Minibinder variants against the bacterial PTS system sorbose subfamily IIB component

Target sequence: MIKMLRIDERLIHGQVAVVWSKALSITHIIVANNDVVNNELQITSMKIAVPDNIKFIARDVKDTINILNNPKAENLSMMVVVRNFKDALEIAKNVKNIEQVNVGNYGLLPVNKHKGKPQKKIDATVEVDDDDMKYIKEIAELNVPFDSQLTPDSSKKNFKKIYG

Starting binder sequence: GPVTEKEKETIRYAVRDAVETAAKYDPSMAVSAFRMVKDGGLPPKLKEFFMEELIEDIERAGLKHVEKVKKMFEEWKKEVEAANQ

All structures and binding effects described here are computed predictions rather than measurements.

1. The first mutant carries S32A in the binder's second helix, where the serine hydrogen-bonds to target D52. The replacement is predicted to be harmful, and the starting sequence remains the working design. The mutant cannot be placed reliably on the target, so its contacts are unknown. Alanine lacks the serine hydroxyl, and the likely cost is a polar partner for the target's carboxylate.

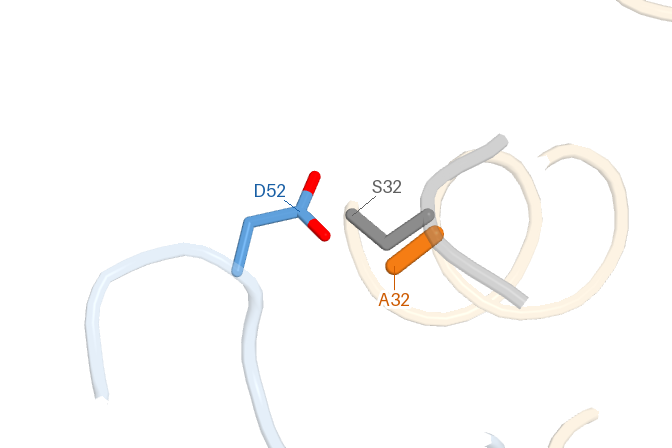
Binder replacement S32A beside target D52, with the old side chain in gray, the new one in orange and the target residue in blue. Each close-up shows one of several predicted models, with close polar atoms joined by dashes; the text goes by what most predictions agree on, which may be fewer bonds.

2. A14T alters a first-helix alanine that rests against target S45 and I48. It is predicted to be very harmful and is dropped. No dependable model of the complex emerges. Threonine adds a hydroxyl and a methyl group close to the backbone, and there may be too little room for either where the binder and target helices meet.

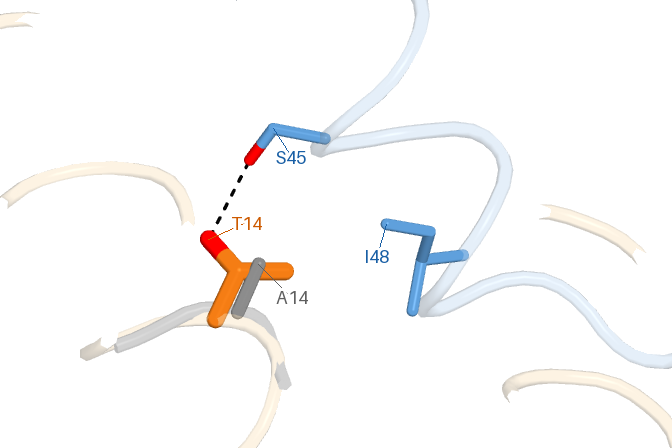
Binder replacement A14T with target S45 and I48.

3. G40S falls in the loop after the binder's second helix, at a glycine with no consistent target contact. This mutant is predicted to be very helpful and becomes the working design. The new serine only grazes target T44, but contacts shift elsewhere: binder I11 reaches target I48, and binder D26 meets target K22. Binder S32 trades its hydrogen bond with target D52 for simple packing, so that bond is not needed in every background, and binder L42 leaves target L41. So faint a touch at T44 hardly explains the gain. Serine is less flexible than glycine and may steady the loop in a shape that seats the binder better.

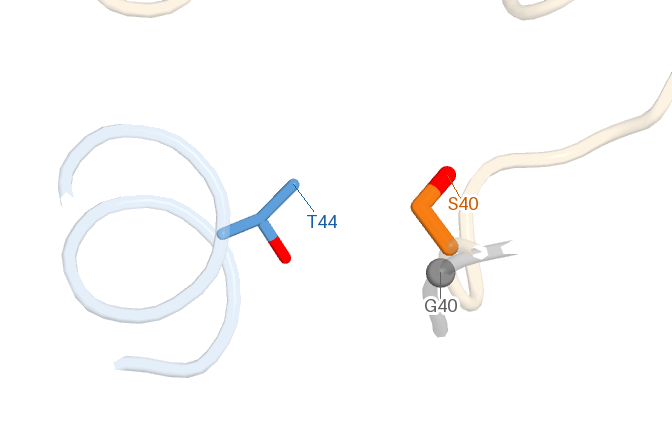
Binder replacement G40S near target T44.

4. In the working design, binder I11 lies along target T44, S45 and I48, and I11W puts a much larger side chain at this first-helix site. The effect is predicted to be very harmful, so isoleucine stays. Tryptophan keeps those neighbors and hydrogen-bonds to the backbone of target L41, while binder E7 gains a hydrogen bond to target N39 and binder Y25 reaches target V18. However, binder A14 loses target I48, and binder D26 loses its packing and salt bridge with target K22. The bulky ring probably shifts the helix, gaining local contacts at the expense of the wider fit.

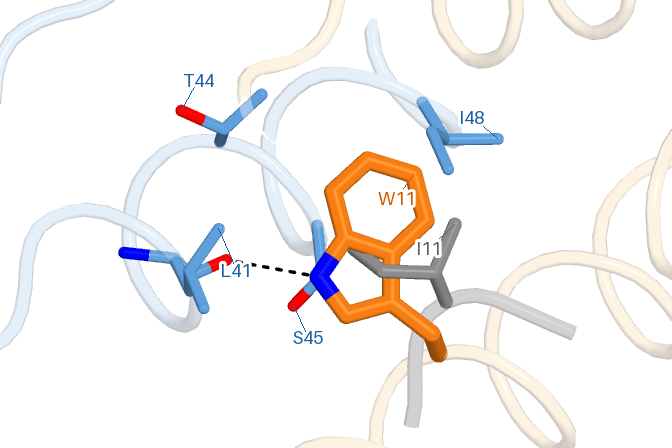
Binder replacement I11W among target L41, T44, S45 and I48.

5. M36F exchanges a second-helix methionine, in contact with target K47 and I48, for an aromatic residue. The exchange is predicted to be helpful, and it joins G40S in the working design. Phenylalanine touches the same target residues. Binder T10, A18 and Y25 gain contact with target L41, I48 and V18, respectively, while binder I11 gives up target T44, S45 and I48. The rigid ring may sit well on the hydrocarbon parts of the target's lysine and isoleucine, though the benefit could also come from the repacked first helix.

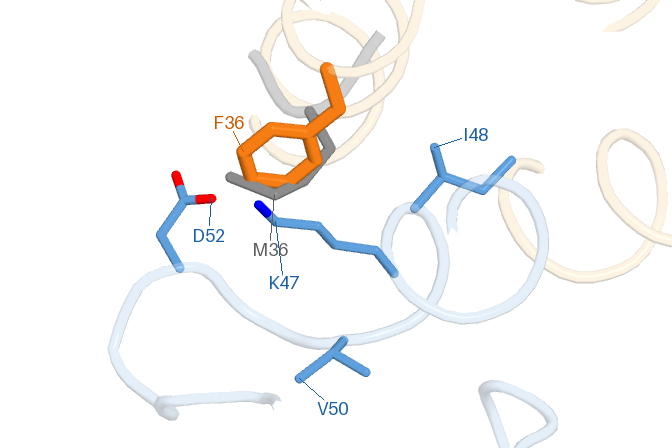
Binder replacement M36F with target K47, I48, V50 and D52.

6. Binder Y13, in the first helix, leans on target R10 and hydrogen-bonds to it; Y13F removes only its hydroxyl. This small replacement is predicted to be very harmful and is not kept. The mutant's position on the target is uncertain. One possibility is that an aromatic ring suits this spot beside a charged arginine only if it also carries a polar group.

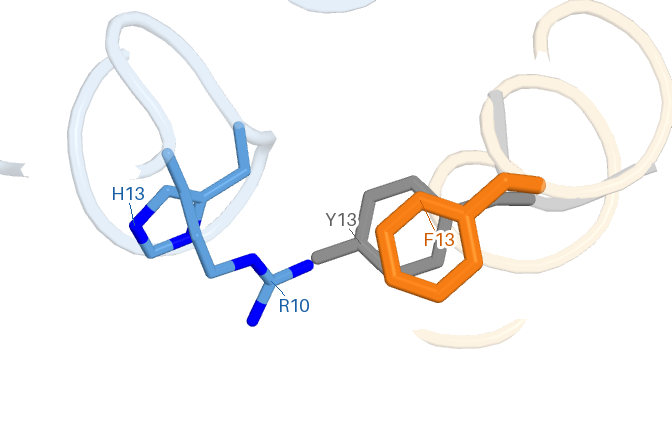
Binder replacement Y13F near target R10 and H13.

7. T10S takes a methyl group from a first-helix threonine that touches target L41. The mutant is predicted to be very harmful, leaving the working design as it is. The modelled complex is too uncertain to supply new contacts. Since serine retains a hydroxyl, the missing methyl is the likely cause, perhaps because it gives the target's leucine a nonpolar surface to meet.

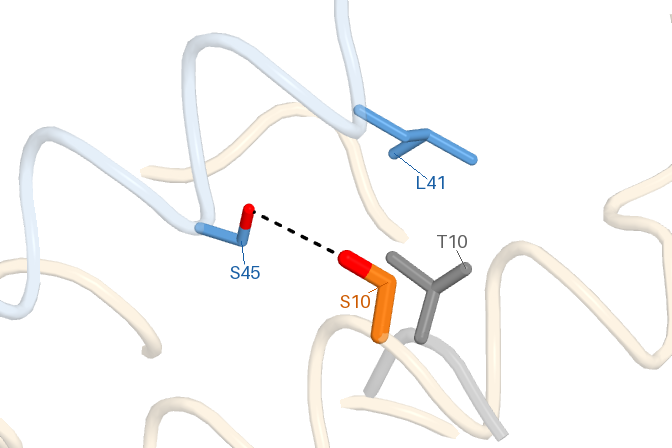
Binder replacement T10S with target L41 and S45.

8. Toward the end of the binder's first helix, Y25 covers target Q15, V18 and V19. Replacing it with glutamate, Y25E, is predicted to be very harmful, and the tyrosine is retained. No trustworthy bound arrangement is found. The valines form a hydrophobic patch that plausibly suits a broad ring much better than a carboxylate, which is costly to remove from water.

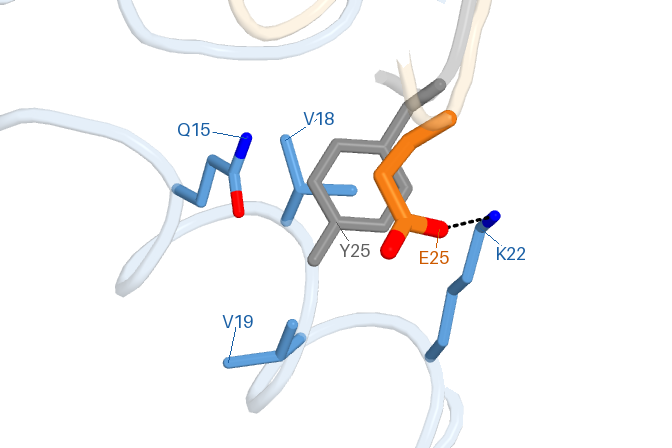
Binder replacement Y25E with target Q15, V18, V19 and K22.

9. A14I/F50Q changes both binder A14, which now touches target S45, and binder F50, which reaches from the third helix to target L41, T44 and I48. Together the replacements are predicted to be very harmful, and neither goes forward. The mutant has no well-defined placement. Isoleucine may crowd position 14, as threonine may in mutant 2, while glutamine puts a polar amide against a largely nonpolar surface. Their separate shares of the loss are unknown.

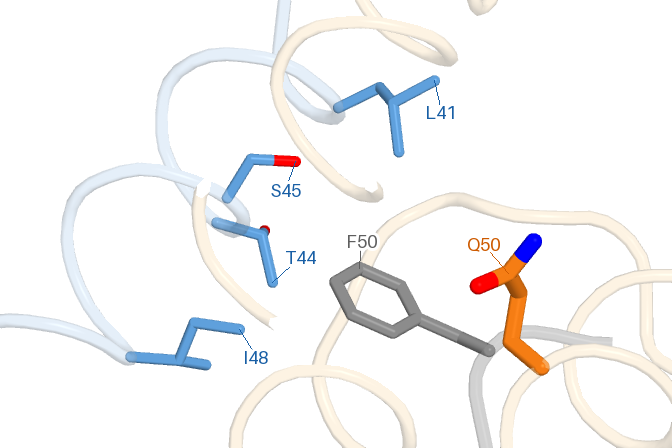
Binder replacement F50Q, with the mutant overlaid on the earlier design's pose, beside target L41, T44, S45 and I48.

10. L42M concerns a binder loop leucine that nestles against target E40, L41 and T44. It is predicted to be very harmful, so the working design keeps its leucine. Where the methionine would sit cannot be read with confidence. Both side chains are hydrophobic, which suggests that shape matters here: branched leucine may fill the site more snugly than a longer, more flexible chain.

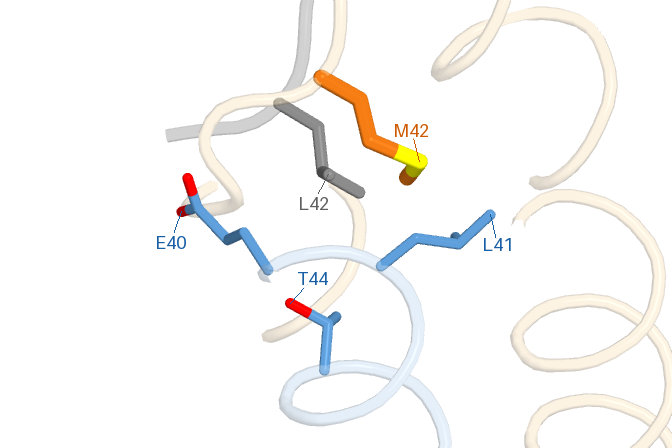
Binder replacement L42M, superimposed on the earlier design's pose, with target E40, L41 and T44.

11. E7L/F50T pairs a change at first-helix E7, which lies against target L41, with another at binder F50, the ring on target L41, T44 and I48. The pair is predicted to be very harmful and is set aside. Binder L7 still meets target L41, but T50 makes only glancing contact with target I48. Binder T10 and I11 both lose target L41, and binder A14 loses target S45, although binder A18 and V37 pick up target A49 and I48, respectively. Threonine is probably too small to stand in for the ring, but E7L may also contribute.

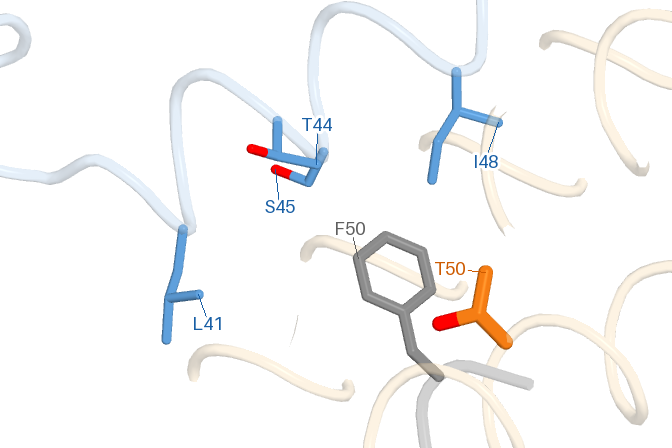
Binder replacement F50T with target L41, T44, S45 and I48.

12. E7D shortens the same binder glutamate beside target L41 while preserving its charge. The shortening is predicted to be very harmful, and E7 remains. Aspartate still touches target L41, and binder D17 gains a salt bridge to target R10. Lost are the contacts that appear with M36F, those of binder T10, A18 and Y25 with target L41, I48 and V18. Aspartate's shorter reach and weaker preference for helices may disturb how the first helix lies.

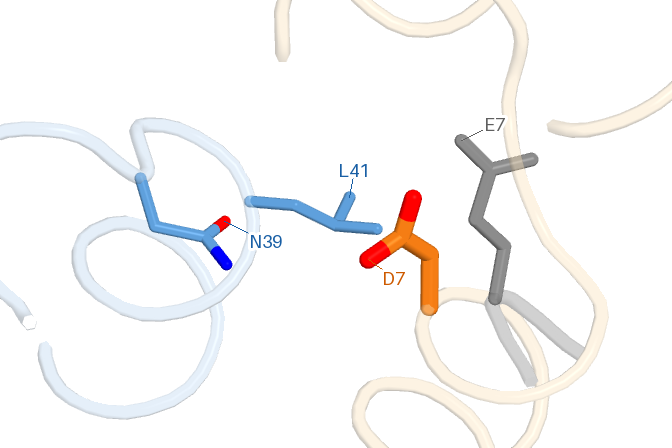
Binder replacement E7D near target N39 and L41.

13. I11V trims a carbon from binder I11, whose target partner in the working design is L41. Valine here is predicted to be very harmful and is not adopted. The prediction does not settle on a reliable complex, but the shorter side chain may leave a gap in the packing. Taken with I11W, this suggests a narrow size preference, although the two replacements are made in different backgrounds.

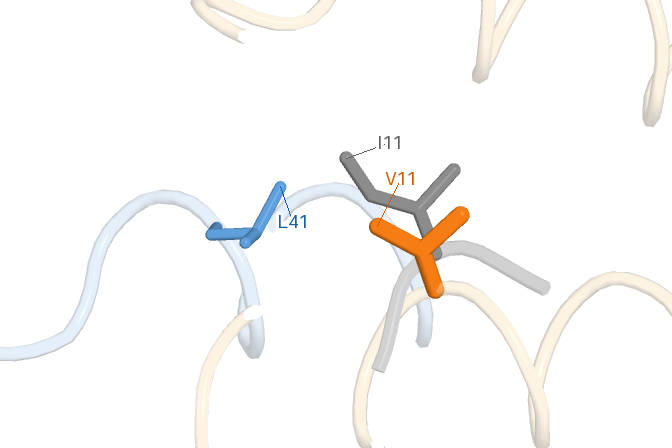
Binder replacement I11V beside target L41.

14. Y13D/F36K puts charged residues in place of two binder rings: Y13, which touches and hydrogen-bonds to target R10, and F36, which rests on target K47 and I48. The combination is predicted to be helpful, and both replacements enter the working design. D13 has no persistent target contact. K36 keeps the ring's packing partners, hydrogen-bonds to the backbone of target K47 and V50, and forms a salt bridge with target D52. Binder S40 also settles against target T44. Lysine seems well matched here, with a hydrocarbon stem to lie on the target helix and an amine for the carbonyls and carboxylate near its end. That could explain the gain, but neither replacement is tested alone. Despite the Y13F result, tyrosine at position 13 is dispensable in this combination.

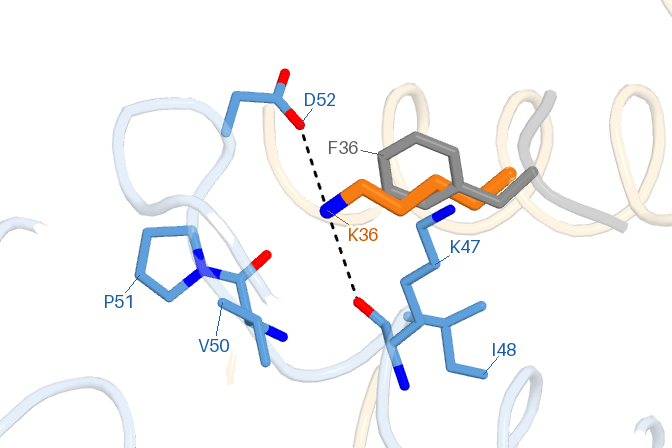
Binder replacement F36K with target K47, I48, V50, P51 and D52.

15. D13E/E56K lengthens an acidic side chain in the binder's first helix and reverses a charge in its third, at positions that make no lasting contact with the target. The mutant is predicted to be harmless, with essentially no change, and the working design keeps D13 and E56. Neither new residue engages the target consistently, which probably explains the tolerance.

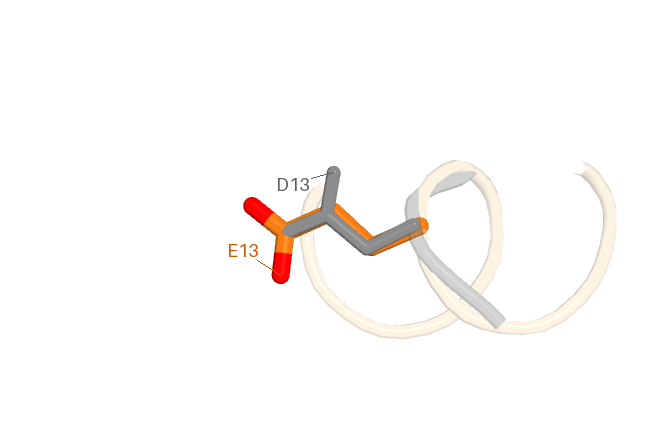
Binder replacement D13E, with no target residue near enough to be drawn.

The best design in the series is mutant 14, which differs from the start by Y13D/M36K/G40S. It is predicted to bind far better than the starting design, and its interface is modelled with confidence.

Final binder sequence: GPVTEKEKETIRDAVRDAVETAAKYDPSMAVSAFRKVKDSGLPPKLKEFFMEELIEDIERAGLKHVEKVKKMFEEWKKEVEAANQ

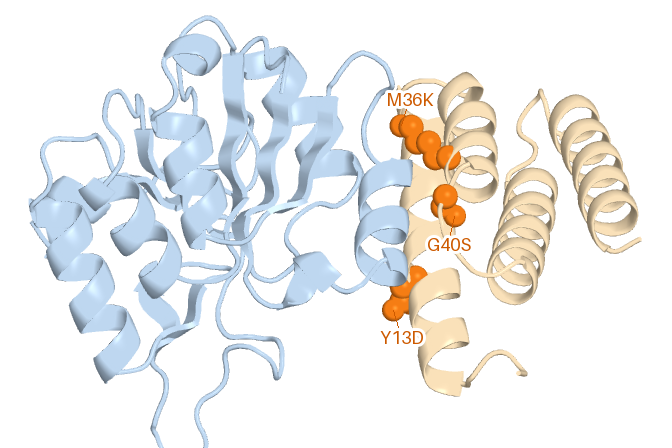
The whole final complex, with the target in pale blue, the binder in pale orange and the side chains that differ from the start as orange spheres.

The predictions favor a binder that fits closely along the target helix bearing L41, T44, S45 and I48. Binder E7, T10, I11, L42 and F50 surround target L41, and the preferred side chains are specific: glutamate at 7, threonine at 10, isoleucine at 11 and leucine at 42. A large hydrophobic residue also appears to suit position 50, though that evidence comes only from double mutants. Alanine is favored at binder position 14, against target S45, and serine is strongly favored over glycine at position 40, beside target T44.

Around that core, the predictions favor polar partners for target D52: serine at binder position 32, alongside R35, which is never varied. At position 36, phenylalanine improves on methionine, and the best design has a lysine, introduced together with Y13D, that combines packing with polar bonds. Target V18 and V19 are better served by tyrosine than by glutamate at binder position 25. Binder D17, T21 and M29 also touch the target in this region, but their preferences are untested, while positions 13 and 56 tolerate the paired change to glutamate and lysine.

The changes to avoid, on these predictions, are added bulk at binder positions 11 and 14, shorter side chains at 7, 10 and 11, phenylalanine at 13, glutamate at 25, alanine at 32 and methionine at 42. Around target L41 in particular, even conservative replacements are expected to weaken binding greatly.